# Questions about a minibinder for indole-3-glycerol phosphate synthase

The binder covers a patch of helices and adjoining loops on indole-3-glycerol phosphate synthase from Sulfurisphaera tokodaii, where hydrophobic side chains lie among charged ones.

Target sequence: MPRYLEGWLADVVKISLNRERINKVRERPIYLLSKFIKSTIDKNAIIAEFKRKSPSGLNENRDLEEYVKFMEENGAIGISVLTEEKYFGGSYSDLENAAKIVKIPILMKDFIVTEKQIDTAFNLGADAILLIVKILTERELINLYEYARNLGLEAIVEVTDENDLKIALMYDFNIIGVNARNLSSLEVNIRNARKILEMIPNDRIKIAESGIKNKEDIIELKKYGADAFLIGTTLMKDPNKIKELI

Starting binder: MPRWERAFAEIAERLAANPSPEDYRLLRRLLQAMDDEEFRAFAKFYKGWRAARRAGLSFEEFLRLYRA

The two are predicted to dock like this:
């Protein structure tokens, strides 16, 4: 059982525990996110996120296939697809459709608490999954991490504060995501995210998440150690913005 | 001198090269025992050590620079 949670997080975890596996044969090679990030030179490593809505108030309806194709064509090195239905308006169909279109890494962005969800990520063509320290016990985090790795998937271990980072540093996690948004309050704190980024050893890949609005934000996050930038709201509202952020 | 430094020194080189499960068990015990201020100090130290190791320094050489 995941950690004790309240509010929308408790609800989404409860929903996720009961979500069925999608049984399909994977038809796509694995594109390792770590390799795409490490090989990005002379531009910003942007992971473009498709997200129709969020608990923080985003509400954007645009065609997924056009969006992910546009992002790949304009230099994104990865795609993040929300698959949580109730709060984010995503679906497993969105992931499957993105996987048919792009040849860059795909992150299944969801609240993973079961092996069934990881099986679905693999089967539908994702290359990476998200494991959120705040919602998982250490035992669950490790077990789900190893399960994903055994399928050949990568996992982004997401931290939001120093306590989360302390747990993440106890293990050999290659990719650490720093989320500037507090999952309970929904407030964005870029300064806290920069402090957390600065504490992470440089032999780990660091992804900055949430609250990135412009190139100045990216420049600043790089100074604090970010290697890649996961950007949703800004690009959903104005996809052409990627040309300025790259 | 921080409480965790002597114990970390025993595994510092192996953590940067070819860590065993036992090396990570020691690291976890050290981290679990730290308060917030100790963890912030450790995180800065650990990041510095990993950077020094990448630059080819031994842990002993790193310590001399860190304490200077």
């Amino acid at each position: 059982m995941p950690r004790y949670l309240e509010g929308w997080l408790a609800d989404v975890v409860k929903i996720s525990l009961n979500r069925e596996r999608i049984n399909k044969v994977r038809e796509r090679p694995i594109y390792l996110l770590s390799k795409f990030i490490k090989s990005t030179i002379d531009k910003n490593a942007i992971i473009a996120e498709f997200k129709r809505k969020s608990p923080s108030g985003l509400n954007e309806n645009r065609d997924l296939e056009e969006y992910v194709k546009f992002m790949e064509e304009n230099g994104a090195i990865g795609i993040s697809v929300l698959t949580e239905e109730k709060y984010f308006g995503g679906s497993y169909s969105d992931l499957e459709n993105a996987a048919k279109i792009v040849k860059i890494p795909i992150l299944m962005k969801d609240f993973i608490v079961t092996e069934k969800q990881i099986d679905t990520a693999f089967n539908l063509g994702a290359d990476a999954i998200l494991l959120i320290v705040k919602i998982l016990t250490e035992r669950e985090l490790i077990n789900l991490y190893e399960y994903a790795r055994n399928l050949g998937l990568e996992a982004i271990v997401e931290v939001t504060d120093e306590n989360d980072l302390k747990i993440a540093l106890m293990y050999d996690f290659n990719i650490i995501g720093v989320n500037a948004r507090n999952l309970s309050s929904l407030e964005v704190n870029i300064r806290n995210a920069r402090k957390i980024l600065e504490m992470i050893p440089n032999d780990r890949i660091k992804i900055a998440e949430s609250g990135i609005k412009n190139k100045e934000d990216i420049i600043e996050l790089k100074k604090y150690g970010a290697d890649a930038f996961l950007i949703g709201t800004t690009l959903m509202k104005d996809p052409n913005k990627i040309k300025e952020l790259i | 001198m921080p409480r965790w430094e002597r114990a970390f020194a025993e595994i510092a080189e192996r953590l940067a090269a070819n860590p065993s499960p036992e090396d990570y068990r020691l690291l976890r015990r050290l981290l679990q025992a730290m308060d917030d201020e100790e963890f912030r100090a450790f995180a800065k130290f650990y990041k510095g050590w990993r950077a020094a190791r990448r630059a080819g320094l031994s842990f002993e050489e790193f310590l001399r620079l860190y304490r200077a």

The 68-residue binder meets this surface mainly through its second and third helices. Each step mutates the parent sequence, meaning the best binder so far. All structures and binding effects here are computed, not measured in a laboratory.

## Step 1: Position 34

The binder's Met34, in a loop, hydrogen-bonds through its backbone to target Lys166. Is mutating methionine 34 to leucine likely to strengthen binding?

No, the predicted effect is about neutral, and the parent sequence stays. Leucine keeps the bond, which needs no side-chain atoms.

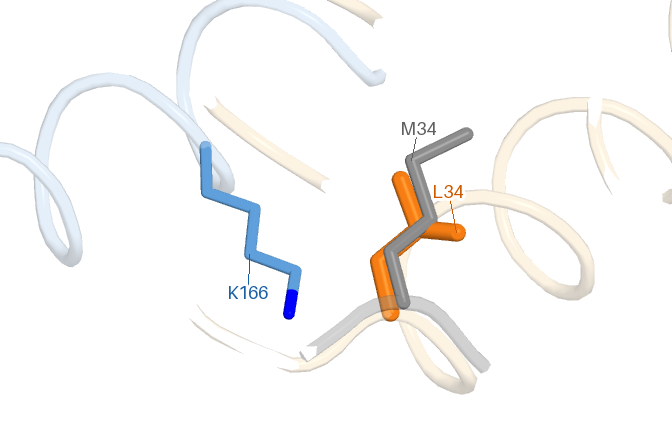
Methionine 34 to leucine beside target Lys166, with the old side chain gray, the new one orange and target residues blue. Each close-up shows one of several predicted models, with close polar atoms joined by dashes; some don't hold up in repeat predictions, and the text doesn't count them.

## Step 2: Position 31

Leu31, in helix 2, rests against target Lys166, Leu169 and Met170, and its backbone bonds to that lysine. In the model, does leucine 31 to glutamine tighten or loosen the complex?

It loosens the modelled complex greatly and is dropped. No reliable pose emerges, suggesting that a polar amide suits this hydrophobic patch poorly.

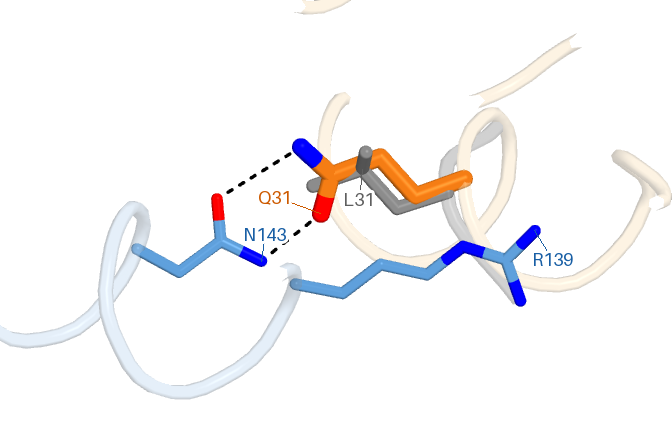
Leucine 31 to glutamine, with the old binder overlaid on the new pose near target Arg139 and Asn143.

## Step 3: Positions 28 and 54

Arg28 in helix 2 lies against target Met170 and Tyr171, while Arg54 in helix 3 bonds to the backbone of target Asn202. How do arginine 28 to isoleucine and arginine 54 to tyrosine change binding?

They erode predicted binding severely and are discarded. The binder cannot be placed with confidence. Losing two positive charges near acidic target residues may matter, but neither mutation is tested alone.

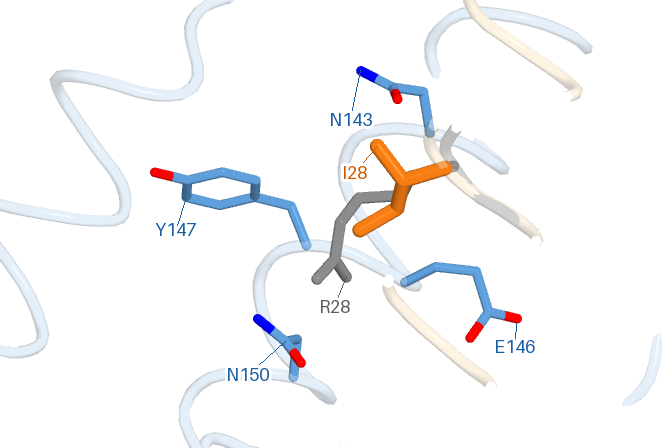
Arginine 28 to isoleucine, with the old binder overlaid on the new pose near target Asn143, Glu146, Tyr147 and Asn150.

## Step 4: Positions 53 and 67

Arg53 in helix 3 and Arg67 in helix 4 make no lasting target contact. Are arginine 53 to phenylalanine and arginine 67 to histidine likely to strengthen binding?

Yes, predicted binding improves, and both enter the parent sequence. Neither new residue engages the target, so the contacts leave this gain unexplained.

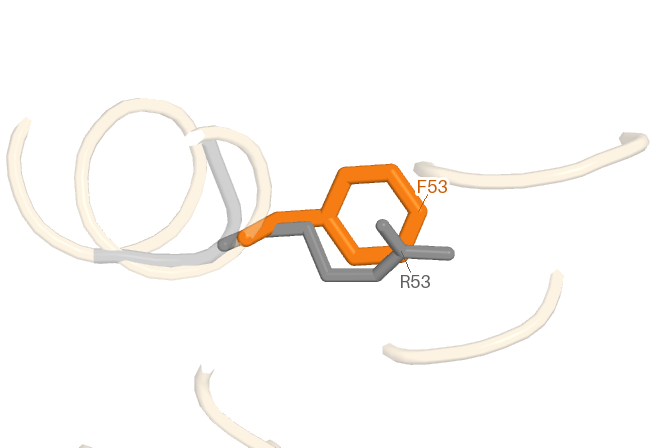
Arginine 53 to phenylalanine, with no target residue close enough to draw.

## Step 5: Positions 37 and 61

Glu37 in helix 3 and Glu61 in helix 4 have no regular partner on the target. Do glutamate 37 to aspartate and glutamate 61 to arginine tighten or loosen the complex?

Neither; modelled binding is about the same, and the parent sequence stands. The replacements also lack steady contacts, which may be why.

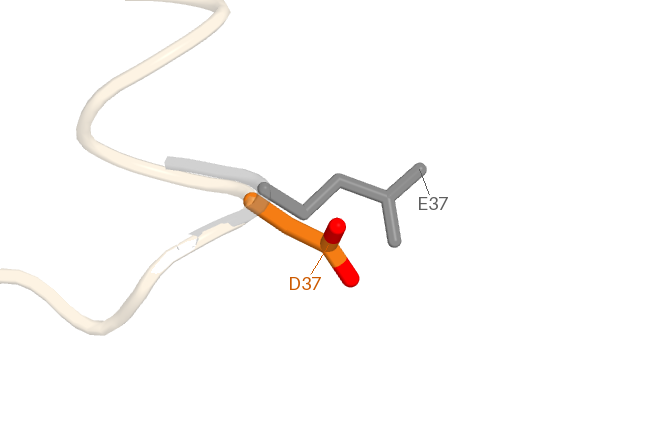
Glutamate 37 to aspartate, with no target residue within drawing range.

## Step 6: Position 24

Tyr24, in helix 2, lies across target Met170, Tyr171 and Asp172. How does tyrosine 24 to methionine change binding?

It erodes predicted binding and is not kept. Methionine only grazes Met170 and Tyr171, although binder Lys47 gains a bond to the backbone of target Ile200. A broad ring probably covers this surface better than a thin, flexible chain.

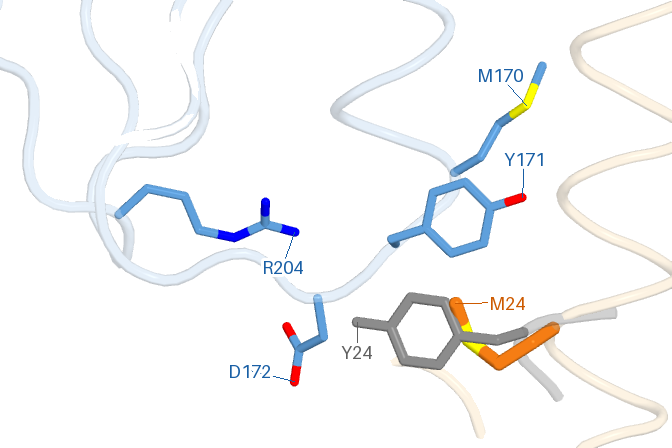
Tyrosine 24 to methionine, with target Met170, Tyr171, Asp172 and Arg204.

## Step 7: Position 36

Asp36, in helix 3, just brushes target Asn163. Is aspartate 36 to serine likely to strengthen binding?

Yes, a slight gain is predicted, and serine joins the parent sequence. It lightly touches target Glu162, so the benefit plausibly comes from removing a negative charge near that glutamate.

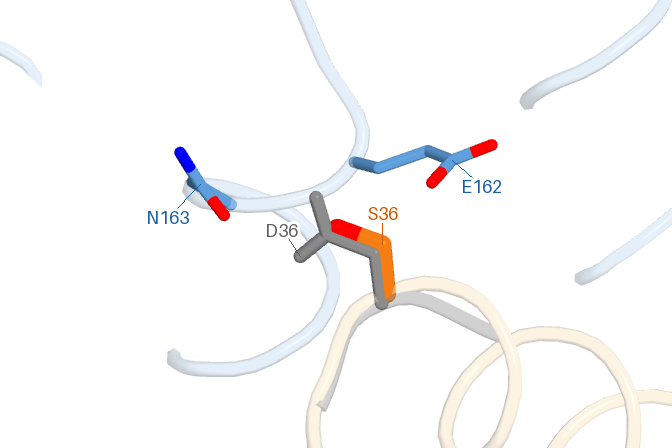
Aspartate 36 to serine, with target Glu162 and Asn163.

## Step 8: Position 15

Leu15, in helix 1, has no consistent contact with the target. Does leucine 15 to phenylalanine tighten or loosen the complex?

It tightens the modelled complex slightly and is carried forward. The ring reaches target Met170, as binder Leu27 now does too. Binder Arg28 gains a salt bridge to target Glu138 and trades packing on target Tyr171 for a hydrogen bond, while binder Tyr24 slips off Met170 and Asp172. Fuller burial of Met170 may explain the gain.

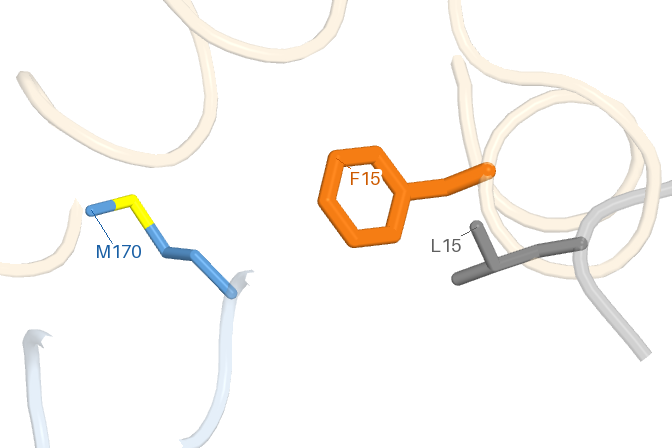
Leucine 15 to phenylalanine, with target Met170.

## Step 9: Positions 36 and 43

In helix 3, Ser36 now hydrogen-bonds to target Glu162, and Ala43 sits against target Met199. How do serine 36 to histidine and alanine 43 to valine change binding?

They erode predicted binding, so neither stays. Histidine only skims Glu162 and Asn163, while valine still meets Met199. Binder Phe15 and Leu27 leave target Met170, and the Arg28 salt bridge breaks. Added bulk at either position may shift the binder.

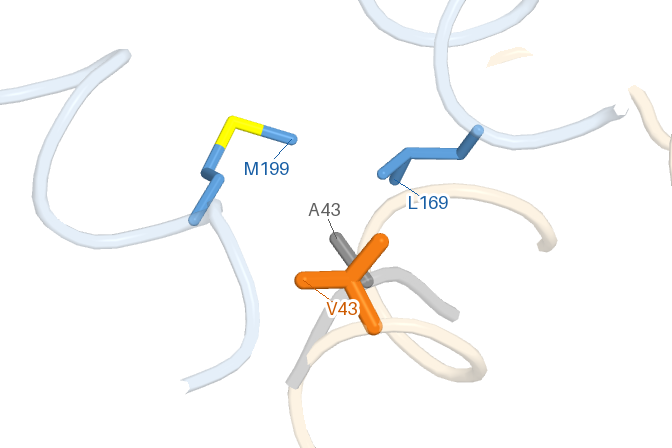
Alanine 43 to valine, with target Leu169 and Met199.

## Step 10: Positions 8 and 36

Phe8 in helix 1 has no steady target partner, while Ser36 bonds to target Glu162. Are phenylalanine 8 to tyrosine and serine 36 to aspartate likely to strengthen binding?

No, they are predicted to weaken it and are dropped. Tyr8 makes no lasting contact, and Asp36 puts a negative charge beside Glu162. Repulsion would agree with step 7, though the tyrosine may contribute.

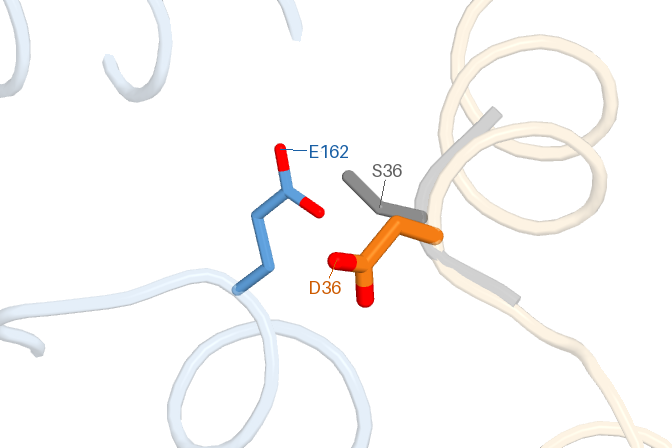
Serine 36 to aspartate, with target Glu162.

## Step 11: Position 34

Met34 still offers its loop backbone to target Lys166. In the current parent sequence, does methionine 34 to leucine tighten or loosen the complex?

Neither; computed binding is essentially unchanged, and methionine stays. The backbone bond survives. Binder Arg40 and Arg50 gain packing against target Lys195 and Asp203 respectively, without evident benefit.

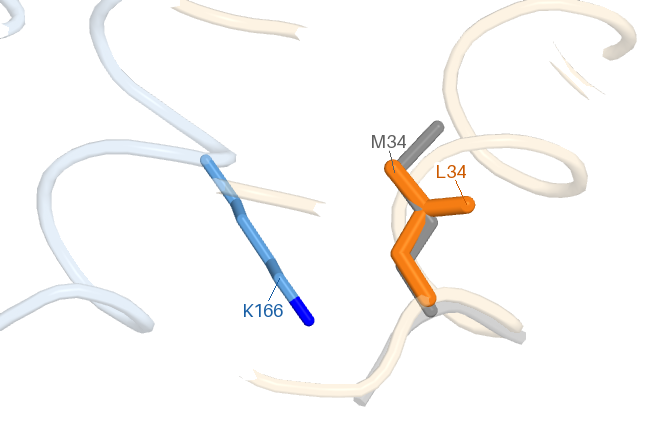
Methionine 34 to leucine, with target Lys166.

## Step 12: Positions 34 and 54

Met34 bonds to target Lys166, and Arg54 in helix 3 now leans on target Asp203. How do methionine 34 to aspartate and arginine 54 to asparagine change binding?

They erode predicted binding sharply and are rejected. Asn54 hydrogen-bonds to Asp203, but Asp34 scarcely reaches Lys166, which bonds to the backbone of binder Ala33 instead. Binder Phe15 loses target Met170, and Tyr24 and Arg28 lose contacts with target Tyr171. Since leucine is tolerated, position 34 may need a hydrophobic side chain, but either mutation could be responsible.

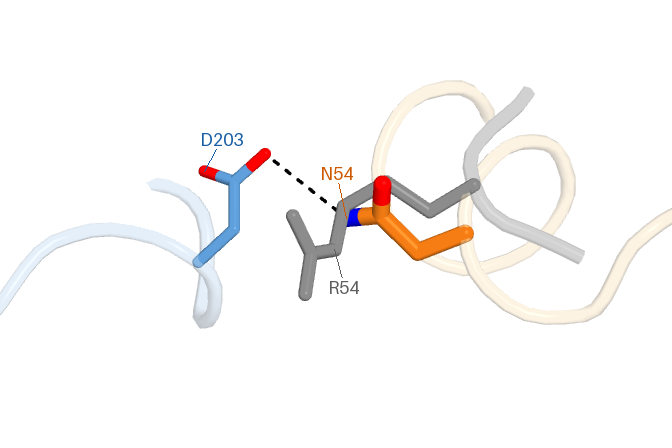
Arginine 54 to asparagine, with target Asp203.

## Step 13: Positions 28, 39 and 50

Arg28 in helix 2 contacts target Glu138, Met170 and Tyr171. In helix 3, Phe39 nestles among target Glu162, Leu165, Lys166, Leu169 and Met199, and Arg50 forms salt bridges with target Asp172 and Asp203. Are arginine 28 to valine, phenylalanine 39 to tryptophan and arginine 50 to methionine likely to strengthen binding?

No, predicted binding is far weaker, and the parent sequence stays. The model finds no dependable pose. Lost salt bridges and an oversized ring are plausible causes that this step cannot separate.

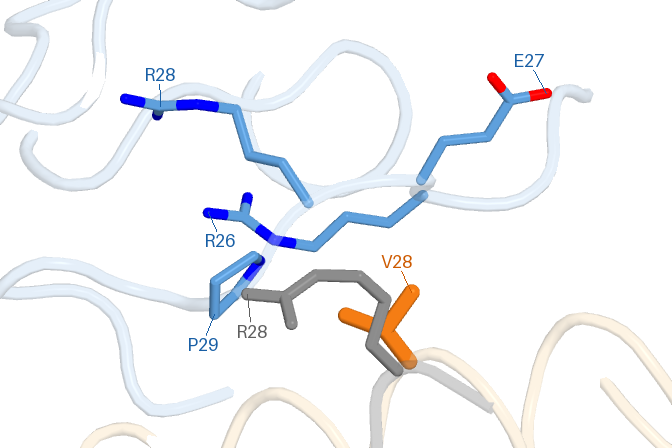
Binder arginine 28 to valine, with the old binder overlaid on the new pose near the target's Arg26, Glu27, Arg28 and Pro29.

## Step 14: Position 47

Lys47, in helix 3, hydrogen-bonds to the backbone of target Glu198 and runs along Ile200 and Pro201. Does lysine 47 to methionine tighten or loosen the complex?

It loosens the modelled complex and is set aside. Methionine lies against target Met199, Ile200 and Pro201 but has no amino group to donate the bond, a loss that packing apparently cannot repay.

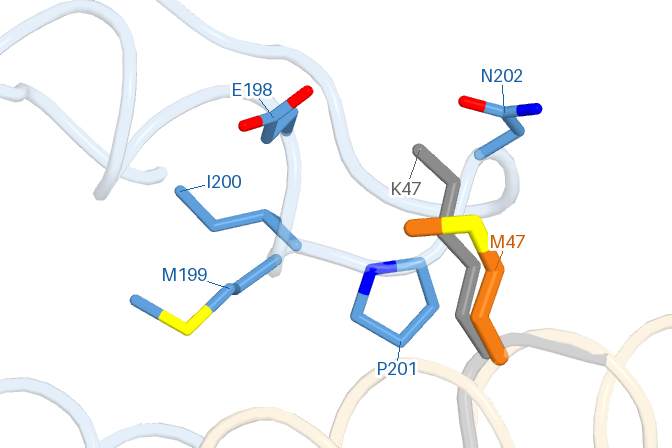
Lysine 47 to methionine, with target Glu198 through Asn202.

## Step 15: Positions 27, 41 and 45

Leu27 in helix 2 presses on target Met170, while Ala41 and Phe45 in helix 3 lack steady target contacts. How do leucine 27 to methionine, alanine 41 to glutamate and phenylalanine 45 to leucine change binding?

They boost predicted binding slightly, and all three join the parent sequence. Met27 only brushes Met170, the other two remain unengaged, and binder Tyr24 regains Met170. These contacts do not clearly explain the gain or single out a mutation.

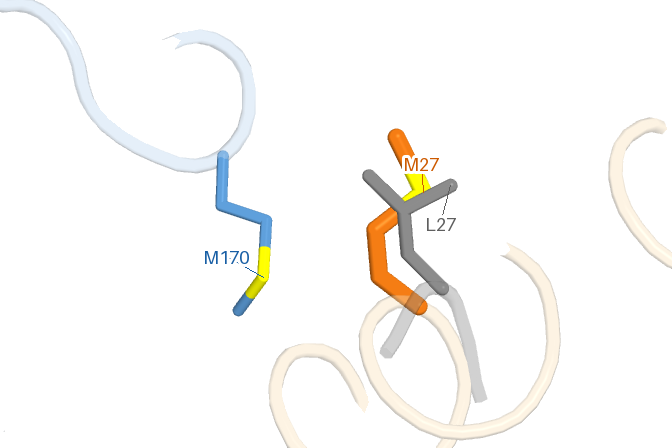
Leucine 27 to methionine, with target Met170.

## Step 16: Position 46

Tyr46, in helix 3, rests on target Pro201 and hydrogen-bonds to the backbone of target Leu169. Is tyrosine 46 to tryptophan likely to strengthen binding?

No, weaker binding is predicted, so tyrosine stays. Tryptophan keeps Pro201 but loses the bond, and binder Arg40 loses its salt bridge to target Glu162. Tyrosine probably fits because it supplies both a ring and a well-placed hydroxyl.

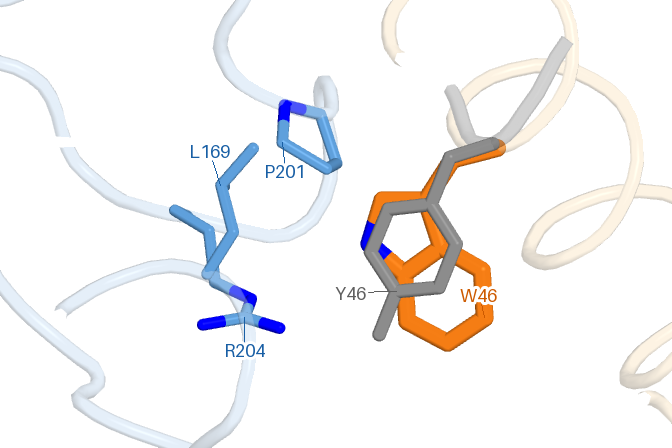
Tyrosine 46 to tryptophan, with target Leu169, Pro201 and Arg204.

## Step 17: Positions 27, 40 and 43

Met27 in helix 2 grazes target Met170. In helix 3, Arg40 pairs with target Glu162, and both it and Ala43 touch target Met199. Do methionine 27 to tryptophan, arginine 40 to methionine and alanine 43 to tyrosine tighten or loosen the complex?

They loosen the modelled complex greatly and are discarded. The pose changes: Trp27 bonds to target Glu138 and meets Met170, Met40 hardly reaches Met199, and Tyr43 contacts target Leu169, Met170, Pro201 and Arg204. Larger rings and the lost salt bridge may together displace the binder.

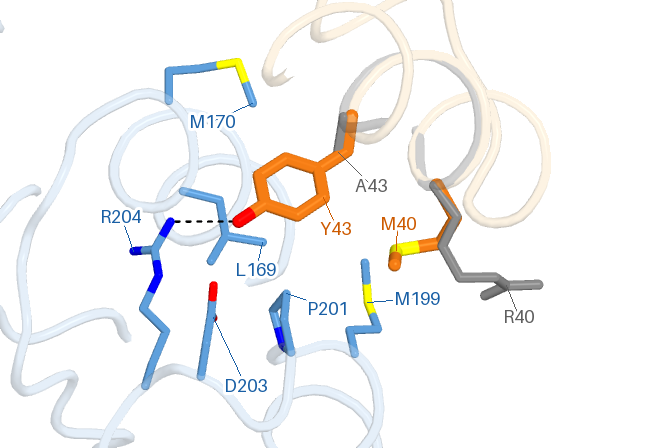
Alanine 43 to tyrosine and arginine 40 to methionine, with the old binder overlaid on the new pose near target Leu169, Met170, Met199, Pro201, Asp203 and Arg204.

## What does this target want from a binder?

The best design comes from step 15: MPRWERAFAEIAERFAANPSPEDYRLMRRLLQAMDSEEFREFAKLYKGWRAAFRAGLSFEEFLRLYHA

It carries Phe15, Met27, Ser36, Glu41, Leu45, Phe53 and His67, and is predicted to bind far better than the start, with a confidently modelled interface.

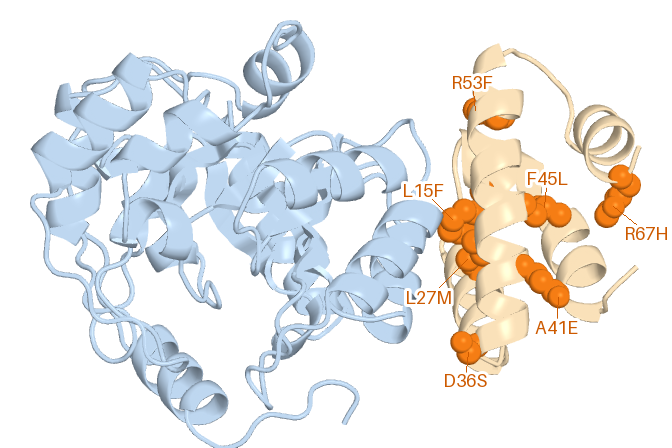
The final complex, with the target pale blue, the binder pale orange and side chains that differ from the start as orange spheres.

The predictions favor a hydrophobic center, with binder Leu31 and Phe39 against the target helix bearing Lys166, and aromatic Phe15 and Tyr24 around target Met170. Around it, they favor hydrogen bonds from Tyr46 and Lys47 to the target backbone, and a small, neutral serine at 36 beside target Glu162. Position 34 accepts methionine or leucine.

Binder Arg28, Arg40 and Arg50 pair with acidic target residues and seem worth keeping, although they, like Phe39 and the small Ala43, change only in combinations. The predictions argue against glutamine at 31, negative charge at 36, trading hydrogen bonds for packing at 46 or 47 and, less certainly, extra bulk at 39 or 43.